# Shaping a minibinder for a gene product 88 domain-containing protein

A helical tyrosine, with several arginines around it, marks the binding site on this gene product 88 domain-containing protein from Actinomycetes. The binder is a 66-residue protein with two helices. All structures and outcomes here are computed predictions, and none has been checked by experiment.

Target sequence: MPRNTYRPERMITQNRWLRPHGIHNFSIPALAGKLPDGRRYVTCEQAGVCARACYARTGTFRFPQVLAKHERNLARILDDLEKWTADIIAELRAPKFDGAALRVHDAGDFFSDLYLSTWLEVARATPGTLIYCYTKEISRFERIAVPNAPENFRWIYSYGGREDHLIDPTRHRVADVFPTEEAIAAAGWHTNAATDLDAVLGPSPVGMRQNHIPHIQRLVGDRTFREWQASRPRGRRAVNRSPDDTRPPKSGPP

Starting design: QENWMSPERFIEQYQDVAELMEDYRAHPDESGMSPEQFEQFIAYLRDQMEVLLELLIAKLEEEARQ

This is the structural model for those sequences.
């Protein structure tokens, strides 16, 4: 059919760790920064100790063209949210997404009520795609996603953020970063080592092995990200404060 | 913007980036980066610290007007 005009750059991509499992991704820049046009942003307000792991990962922060791609995605959201919404829905209507999964955010988080609500709208319009995410925005998700999410929008709360105190692993799907697979097993937690889809569809809670990054290992020691977040000494326990990766999984947890 | 952090949180994140940058500078051989990649990464961390300082100043100026 006649779509002979140029189309905008595709927003949904596939990284090499998720591709074998049929998982696509969409990302925005992590943490805080400045777009080329000078607009400043904060996309991960609730990041805690996990921010250091995010900086240390290969990818967004170590490869300027990856960062530039994520910045273009954010700019489209900020420039015209209605058009972004129509465009991402149109991308997801391609046949390859029927029965596939989309991980929202390898980098970045749900930085506003409107942005999260808009992703719920996208999910309602594309029910054949499993849309899932890890997030540290527990309060926002409890207020907006819990009452409103369609069945195909799923999420996992990841430890290492400022809202860890709101996570209840007996009620929530949760993930934490562990120093080793042996530590995951010793805690009696499940893993996403075979596929990231185990974190969203399988049993919870889920442990993820920290990649070997010596700079982060010196800071975290033998703790999980939950324990690291809880150990921050500056009298901020309540407001809070306590990994990534050239590998594996795939997924960097933000 | 209403979703921005308190001044204290901007300071914490600034300190977090600074501590990470100090660790990389102290152990450059462990980074797994070429010298060019390492220089780019350190520059990026400095740019992040600068952005966090700009955000902190903007937030403090906003609070001073109230």
């Amino acid at each position: 059919m006649p779509r002979n005009t140029y189309r905008p750059e595709r927003m949904i991509t596939q990284n090499r760790w998720l591709r074998p499992h049929g998982i696509h991704n969409f990302s925005i820049p992590a943490l805080a920064g400045k777009l080329p046009d000078g607009r400043r942003y904060v996309t991960c307000e609730q990041a805690g100790v996990c921010a250091r792991a995010c900086y240390a990962r290969t990818g967004t922060f170590r490869f300027p063209q990856v960062l530039a791609k994520h910045e273009r995605n954010l700019a489209r959201i900020l420039d015209d949210l209605e058009k972004w919404t129509a465009d991402i829905i149109a991308e997801l209507r391609a046949p390859k997404f029927d029965g596939a999964a989309l991980r929202v955010h390898d980098a970045g988080d749900f930085f506003s009520d409107l942005y999260l609500s808009t992703w719920l709208e996208v999910a309602r319009a594309t029910p054949g795609t499993l849309i899932y995410c890890y997030t540290k925005e527990i309060s926002r998700f409890e207020r907006i996603a819990v009452p409103n999410a369609p069945e195909n929008f799923r999420w996992i709360y990841s430890y290492g953020g400022r809202e860890d105190h709101l996570i209840d692993p007996t009620r929530h799907r949760v993930a934490d970063v562990f120093p080793t697979e042996e530590a995951i097993a010793a805690a009696g937690w499940h893993t996403n080592a075979a596929t990231d889809l185990d974190a969203v569809l399988g049993p919870s809670p889920v442990g993820m092995r920290q990649n070997h990054i010596p700079h982060i290992q010196r800071l975290v020691g033998d703790r999980t990200f939950r324990e690291w977040q809880a150990s921050r000494p500056r009298g901020r326990r309540a407001v809070n404060r306590s990994p990534d990766d050239t590998r594996p999984p795939k997924s960097g947890p933000p | 913007q209403e979703n921005w952090m308190s001044p204290e949180r901007f300071i914490e994140q600034y300190q977090d980036v600074a501590e990470l940058m100090e660790d990389y500078r102290a152990h450059p051989d462990e980074s797994g980066m070429s010298p060019e990649q390492f220089e780019q990464f350190i520059a990026y961390l400095r740019d992040q610290m600068e952005v966090l300082l700009e955000l902190l100043i903007a937030k403090l100026e906003e609070e001073a007007r109230q």

Each mutant is made from, and compared with, the current lead, which is initially the starting design. Substitutions always refer to the binder.

## The arginine rim and the central tyrosine

What does H27→N/E30→F/F41→H do? Binder H27 hydrogen-bonds to target R218, E30 forms a salt bridge with it, and F41 grazes the surface around target Y55.

Result: The mutant ranks lower. N27 hardly reaches target R218, and F30 keeps only a contact with target P214. Losing two polar links to one arginine is the likely cost.

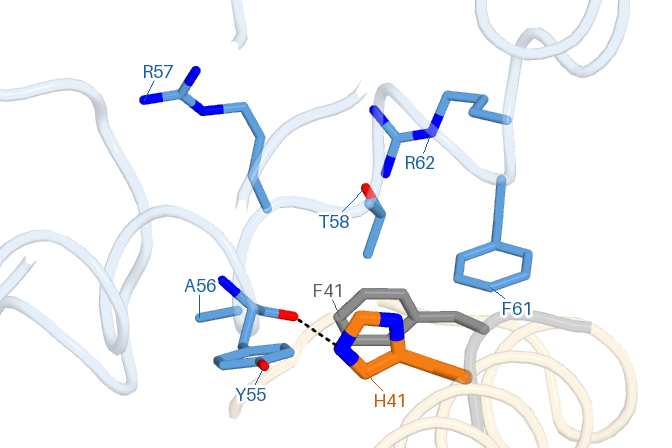
F41→H near target Y55, A56 and F61, with the old side chain gray, the new one orange and target residues blue. Dashes in these pictures mark polar contacts in a single prediction; the text counts only contacts that most of the models share.

What follows from E12→Y/D16→Y/L55→W? Binder E12 pairs with target R162, D16 pairs with target R52, R232 and R234, and L55 rests on target R40.

Result: Predicted affinity decreases sharply, and the binder can no longer be placed reliably. Removing two acids that face arginines is a plausible cause, though three bulky rings may also fit poorly.

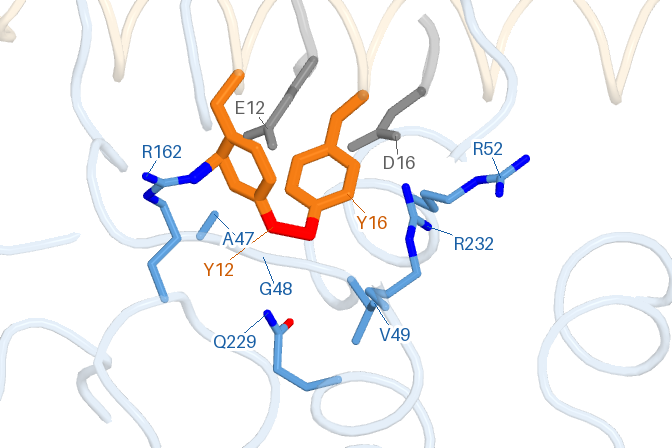
D16→Y and E12→Y, with target R52, R162 and R232.

How does V17→M/L55→I fare? Binder V17 sits against target Y55, and L55 against target R40.

Result: It is less likely to bind, by the model. Both contacts persist and I55 also reaches target V42, so the contacts do not explain the decline.

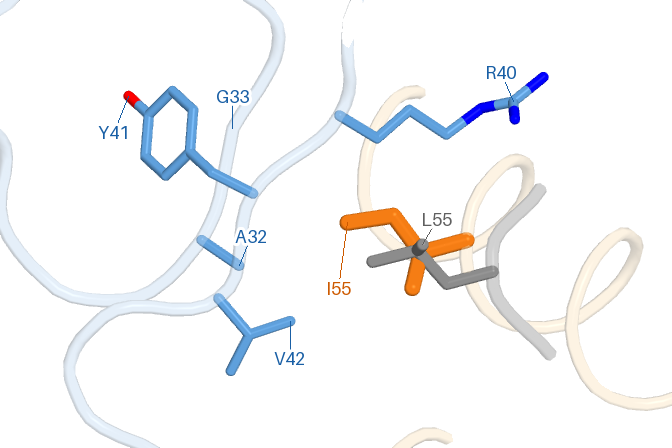
L55→I beside target R40, Y41 and V42.

What is the effect of D16→E/H27→Y? Binder D16 holds three target arginines, and H27 hydrogen-bonds to target R218.

Result: The rank is about the same, and the current lead stays. E16 and Y27 still lie against target R52 and R218, respectively, but without the polar links. The contacts leave unclear why this costs so little.

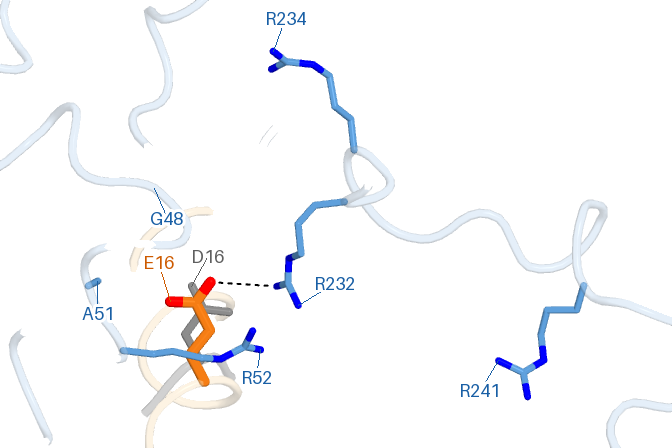
D16→E near target R52, R232 and R234.

## The strands and the binder's loops

What happens with Q48→R/V51→I/L55→M? Along the binder's second helix, Q48 hydrogen-bonds to target Y55 and the A32 backbone, V51 touches target G33, and L55 touches target R40.

Result: Predicted affinity increases, and this mutant becomes the current lead. R48 lies on target Y55, I51 covers target G33 and K34, and M55 stays on target R40. Larger or more flexible side chains may fit the strands better, but no single substitution can be credited.

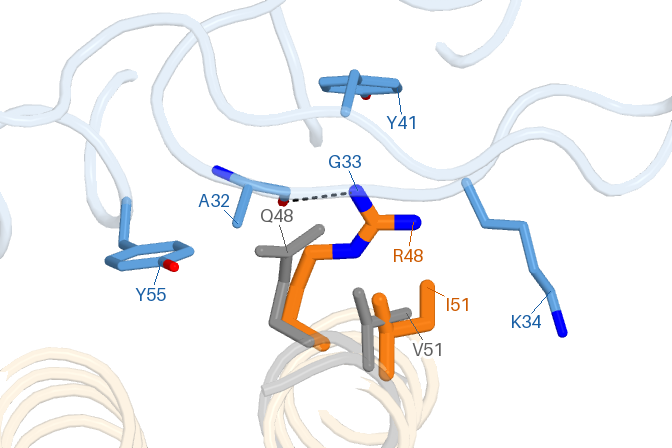
Q48→R and V51→I facing target A32, G33, K34 and Y55.

Where does E30→H/M33→D/L52→M rank? Binder E30 meets target P214 and R218, M33 skims target R62, and L52 skims target A32 and Y55.

Result: It ranks lower. D33 gains a salt bridge to target R62 and M52 settles on target Y55, but H30 has no lasting contact. The gains apparently fail to offset the lost pairing with target R218.

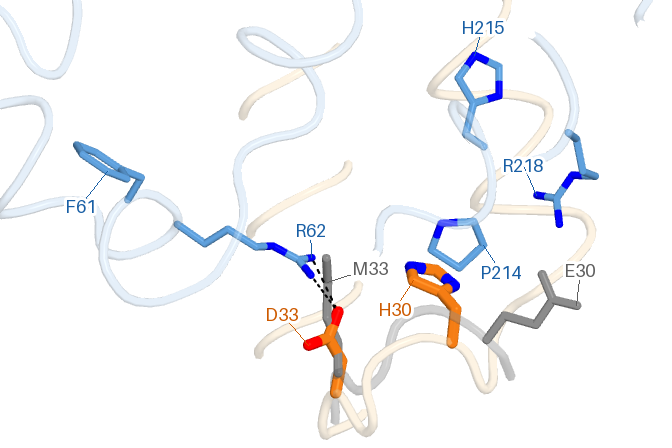
E30→H and M33→D, with target R62, P214 and R218.

What comes of N3→F/F10→Y? Binder N3, in the N-terminal loop, has no stable partner, while F10 leans on target V42.

Result: The mutant is more likely to bind, by the model, and both substitutions carry forward. F3 also lacks a partner, and Y10 only brushes target V42. The benefit may be indirect, since binder W4 now meets target Y41 and F111, and binder R9 meets target E45.

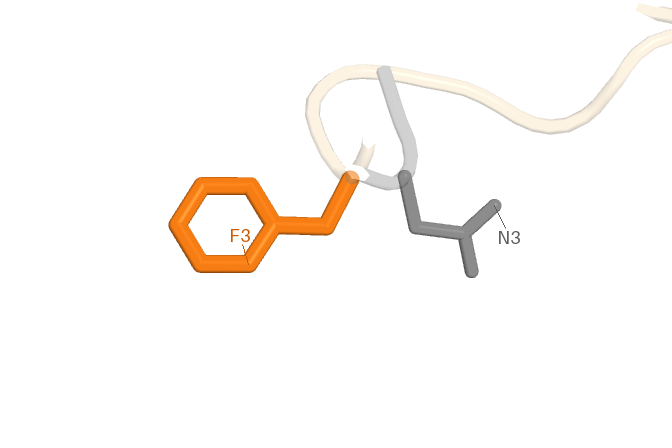
N3→F, with no target residue near enough to be drawn.

How does the design respond to E19→D/E30→Q/I51→Y? Binder E19 pairs with target R52 and R232, E30 pairs with target R218, and I51 spans target G33, K34 and R40.

Result: It ranks far lower. The shorter D19 scarcely reaches target R52, and neutral Q30 offers target R218 a hydrogen bond in place of a salt bridge. Y51 hydrogen-bonds to the target's G33 backbone, and binder F3 replaces W4 on target Y41 and F111. The lost charge pairs probably outweigh the new contacts.

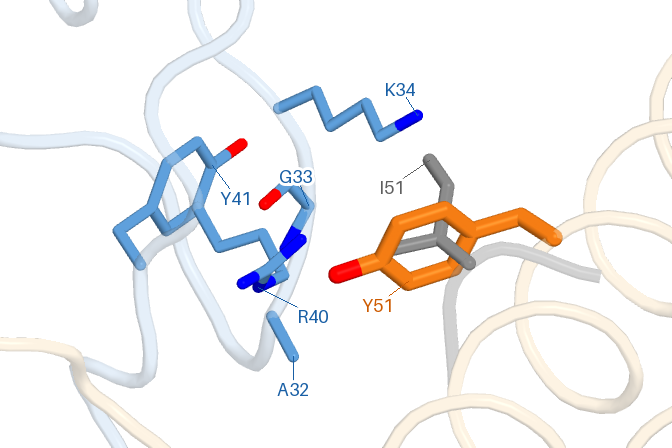
I51→Y against target A32, G33 and K34.

## The target's helical face

What does Y10→G/L20→E/F41→Y bring? Binder Y10 brushes target V42, L20 covers target Y55 and A56, and F41 rests on target T58 and F61.

Result: The mutant is much less likely to bind, by the model. The binder shifts, with E20 pairing with target R57, its new tyrosine meeting target T60, and G10 making no stable contact. Glycine may loosen the first helix, and a charge may suit the leucine's nonpolar spot poorly.

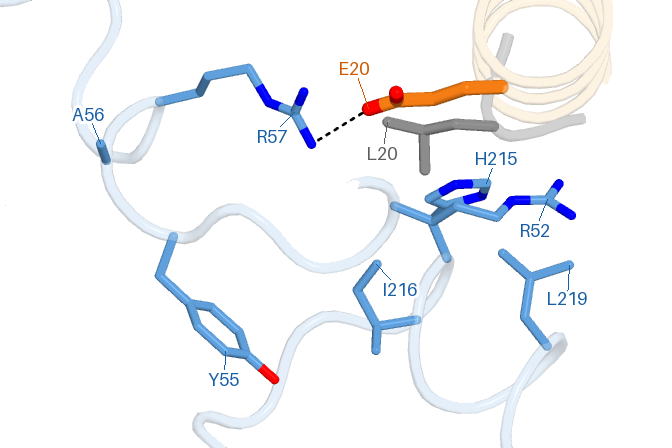
L20→E among target Y55, A56, R57 and H215.

What about D16→F/S31→Y/M55→I? Binder D16 bridges target R52 and R162, S31 grazes target H215, and M55 lies along target R40, Y41 and V42.

Result: Predicted affinity decreases. The binder moves, and both new rings settle around target H215, while I55 keeps only target R40. The added packing seems not to repay the lost salt bridges and strand coverage.

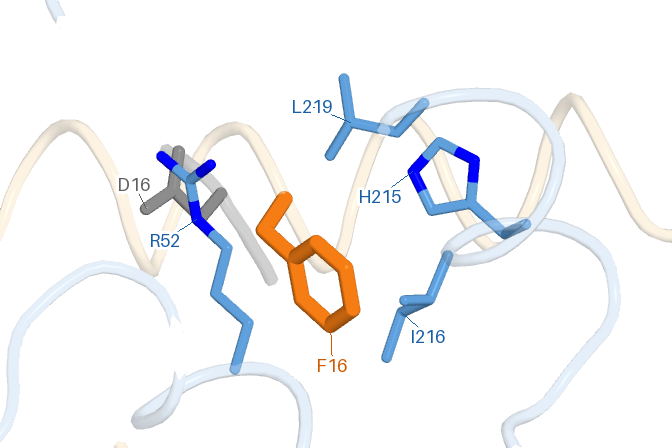
D16→F near target R52, H215, I216 and L219, with the old binder laid onto the new pose.

How does L20→V/R48→E/I51→T compare? Binder L20 and R48 both touch target Y55, R48 also hydrogen-bonds to the target's A32 backbone, and I51 spans target G33, K34 and R40.

Result: Predicted affinity is essentially unchanged, so the current lead is kept. V20 touches target R52, E48 pairs with target R57, and T51 retains target G33 and R40. The new salt bridge may balance the lost contacts.

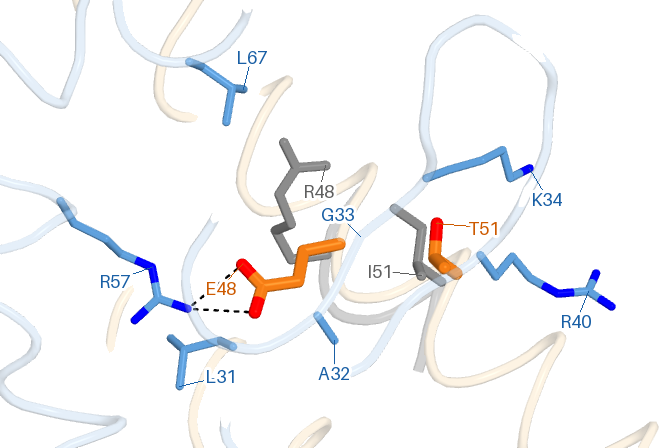
R48→E and I51→T, with target A32, G33, R40 and R57.

What does Y44→F/D47→E/K59→Q do? Binder Y44 rests on target F61, while D47 and K59 have no regular partners.

Result: This mutant ranks higher and becomes the current lead. F44 touches both target Y55 and F61, while E47 and Q59 remain free. Binder F3 takes over from W4, reaching target Y41, V42 and L74. Dropping the hydroxyl may help F44 fit between two rings, though its effect is not isolated.

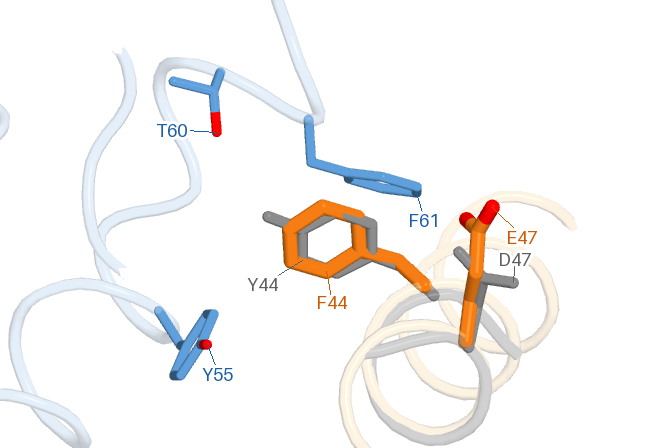
Y44→F and D47→E near target Y55, T60 and F61.

## The hydrophobic patch and its neighbors

What follows from F3→L/E8→D/S31→T? Binder F3 nestles among target Y41, V42, L74, L78 and F111. Binder E8 is unengaged, and S31 skims target R62 and H215.

Result: By the model, binding is less likely. L3 leaves the patch, although binder W4 returns to part of it and D8 pairs with target R236. Leucine may be too small to stand in for the ring.

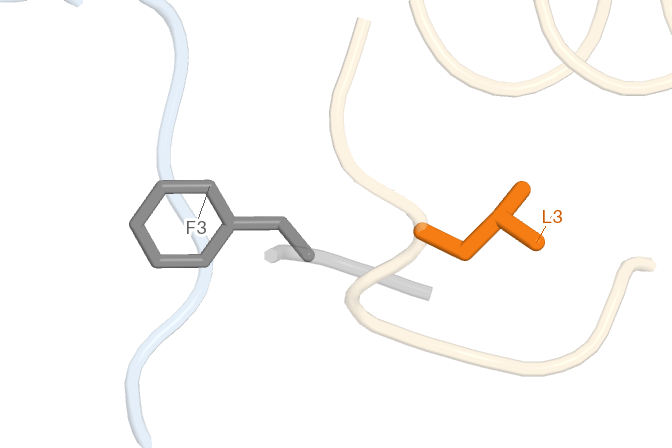
F3→L, with the old binder laid onto the new pose and no target residue close enough to draw.

How does Q40→R/M55→R/E62→R fare? Binder Q40 touches target F61, M55 covers target R40, Y41 and V42, and E62 has no stable contact.

Result: It ranks lower. Of the new arginines, only R55 holds a contact, with target R40 alone. Reduced strand packing and extra positive charge near an arginine-rich surface could both contribute.

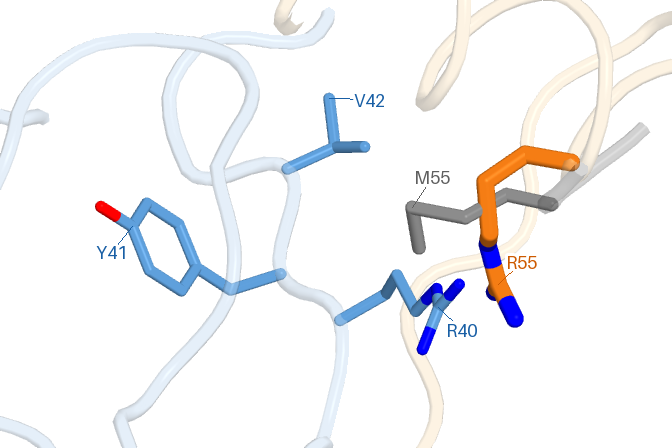
M55→R beside target R40, Y41 and V42.

What is the effect of E2→I/D16→E? Binder E2 just reaches target L78, and D16 bridges target R52 and R162.

Result: Predicted affinity decreases. I2 finds no partner, E16 pairs only with target R52, and binder F3 loses target Y41, V42 and L74. Since an earlier mutant with D16→E holds its rank, the disturbed N-terminal loop may matter more than the longer acid.

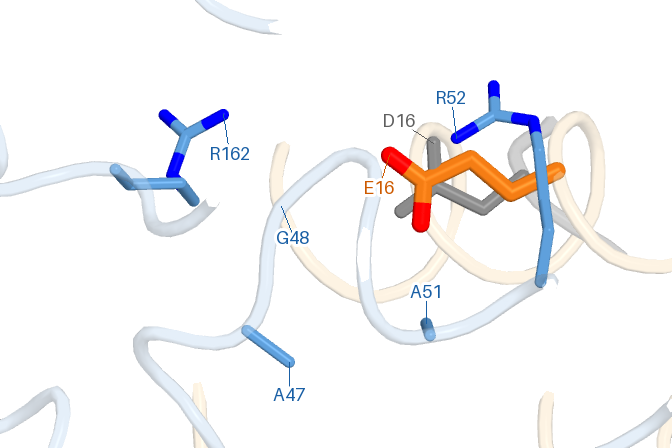
D16→E with target R52 and R162.

Where does F3→M/M5→I/S31→G rank? Binder F3 fills the hydrophobic patch, M5 touches target V42 and E45, and S31 skims target R62 and H215.

Result: It ranks lower than the current lead. M3 keeps most of the patch and I5 keeps both partners, but G31 has none, and binder Q13 and H27 lose hydrogen bonds. A flexible chain may fill the patch less well than a ring, and glycine may loosen its loop.

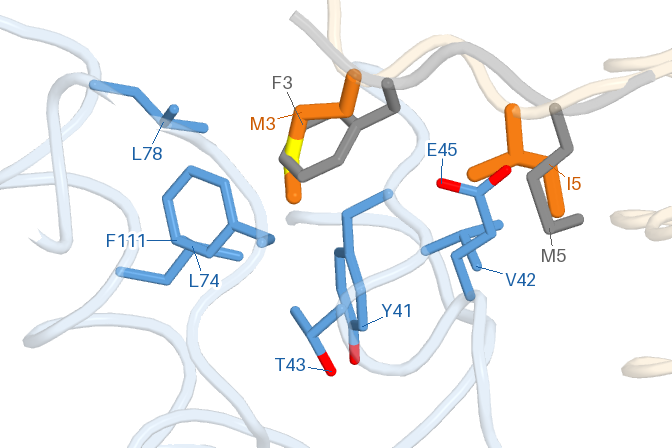
F3→M and M5→I among target Y41, V42, E45, L74, L78 and F111.

What happens with F3→Y/W4→R? Binder F3 occupies the same patch, while W4 only grazes target E45.

Result: The mutant is less likely to bind, by the model. Y3 retains only target F111, and R4 grazes target E45 as its predecessor does. The hydroxyl may be hard to bury, or the loop may need the tryptophan to hold its shape.

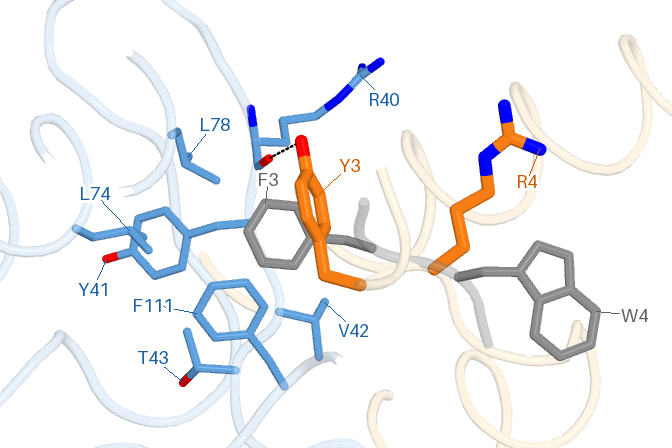
F3→Y and W4→R near target Y41, V42, L78 and F111.

## The whole interface

The best design carries N3→F/F10→Y/Y44→F/D47→E/Q48→R/V51→I/L55→M/K59→Q. It ranks far higher than the starting design, and its interface is predicted with confidence.

Final design: QEFWMSPERYIEQYQDVAELMEDYRAHPDESGMSPEQFEQFIAFLRERMEILLEMLIAQLEEEARQ

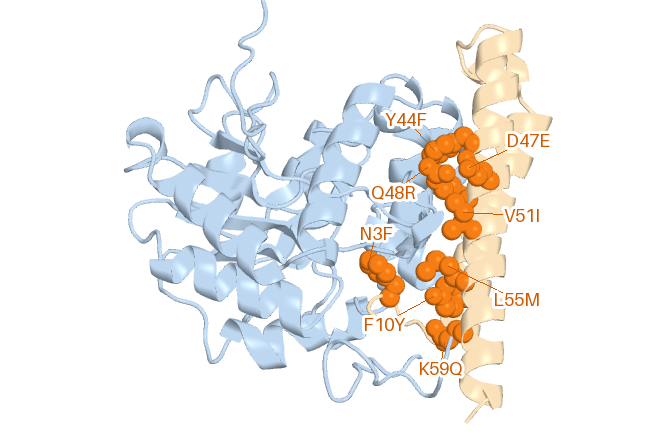
The final complex, with the target pale blue, the binder pale orange and side chains that differ from the start as orange spheres.

Because every mutant combines substitutions, preferences at single positions are inferences. The predictions favor acids facing the target's arginines: binder E12 and D16 at target R162, D16 and E19 at target R52, D23 and E30 at target R218, and E54 at target R40.

They also favor nonpolar cover over target Y55 and F61, supplied by binder V17, L20, F41, F44 and L45. On the target's strands they prefer binder I51 and a flexible M55, while position 48 appears to tolerate either charge. In the best design, phenylalanine at binder position 3 suits the patch around target Y41 and F111, and mutants with leucine, methionine or tyrosine there rank lower.

The predictions argue against giving up the binder's acids at 16 or 30, putting glycine at 10 together with a charge at 20, and placing isoleucine, tryptophan or arginine at 55. In these models, new contacts seldom make up for a lost salt bridge.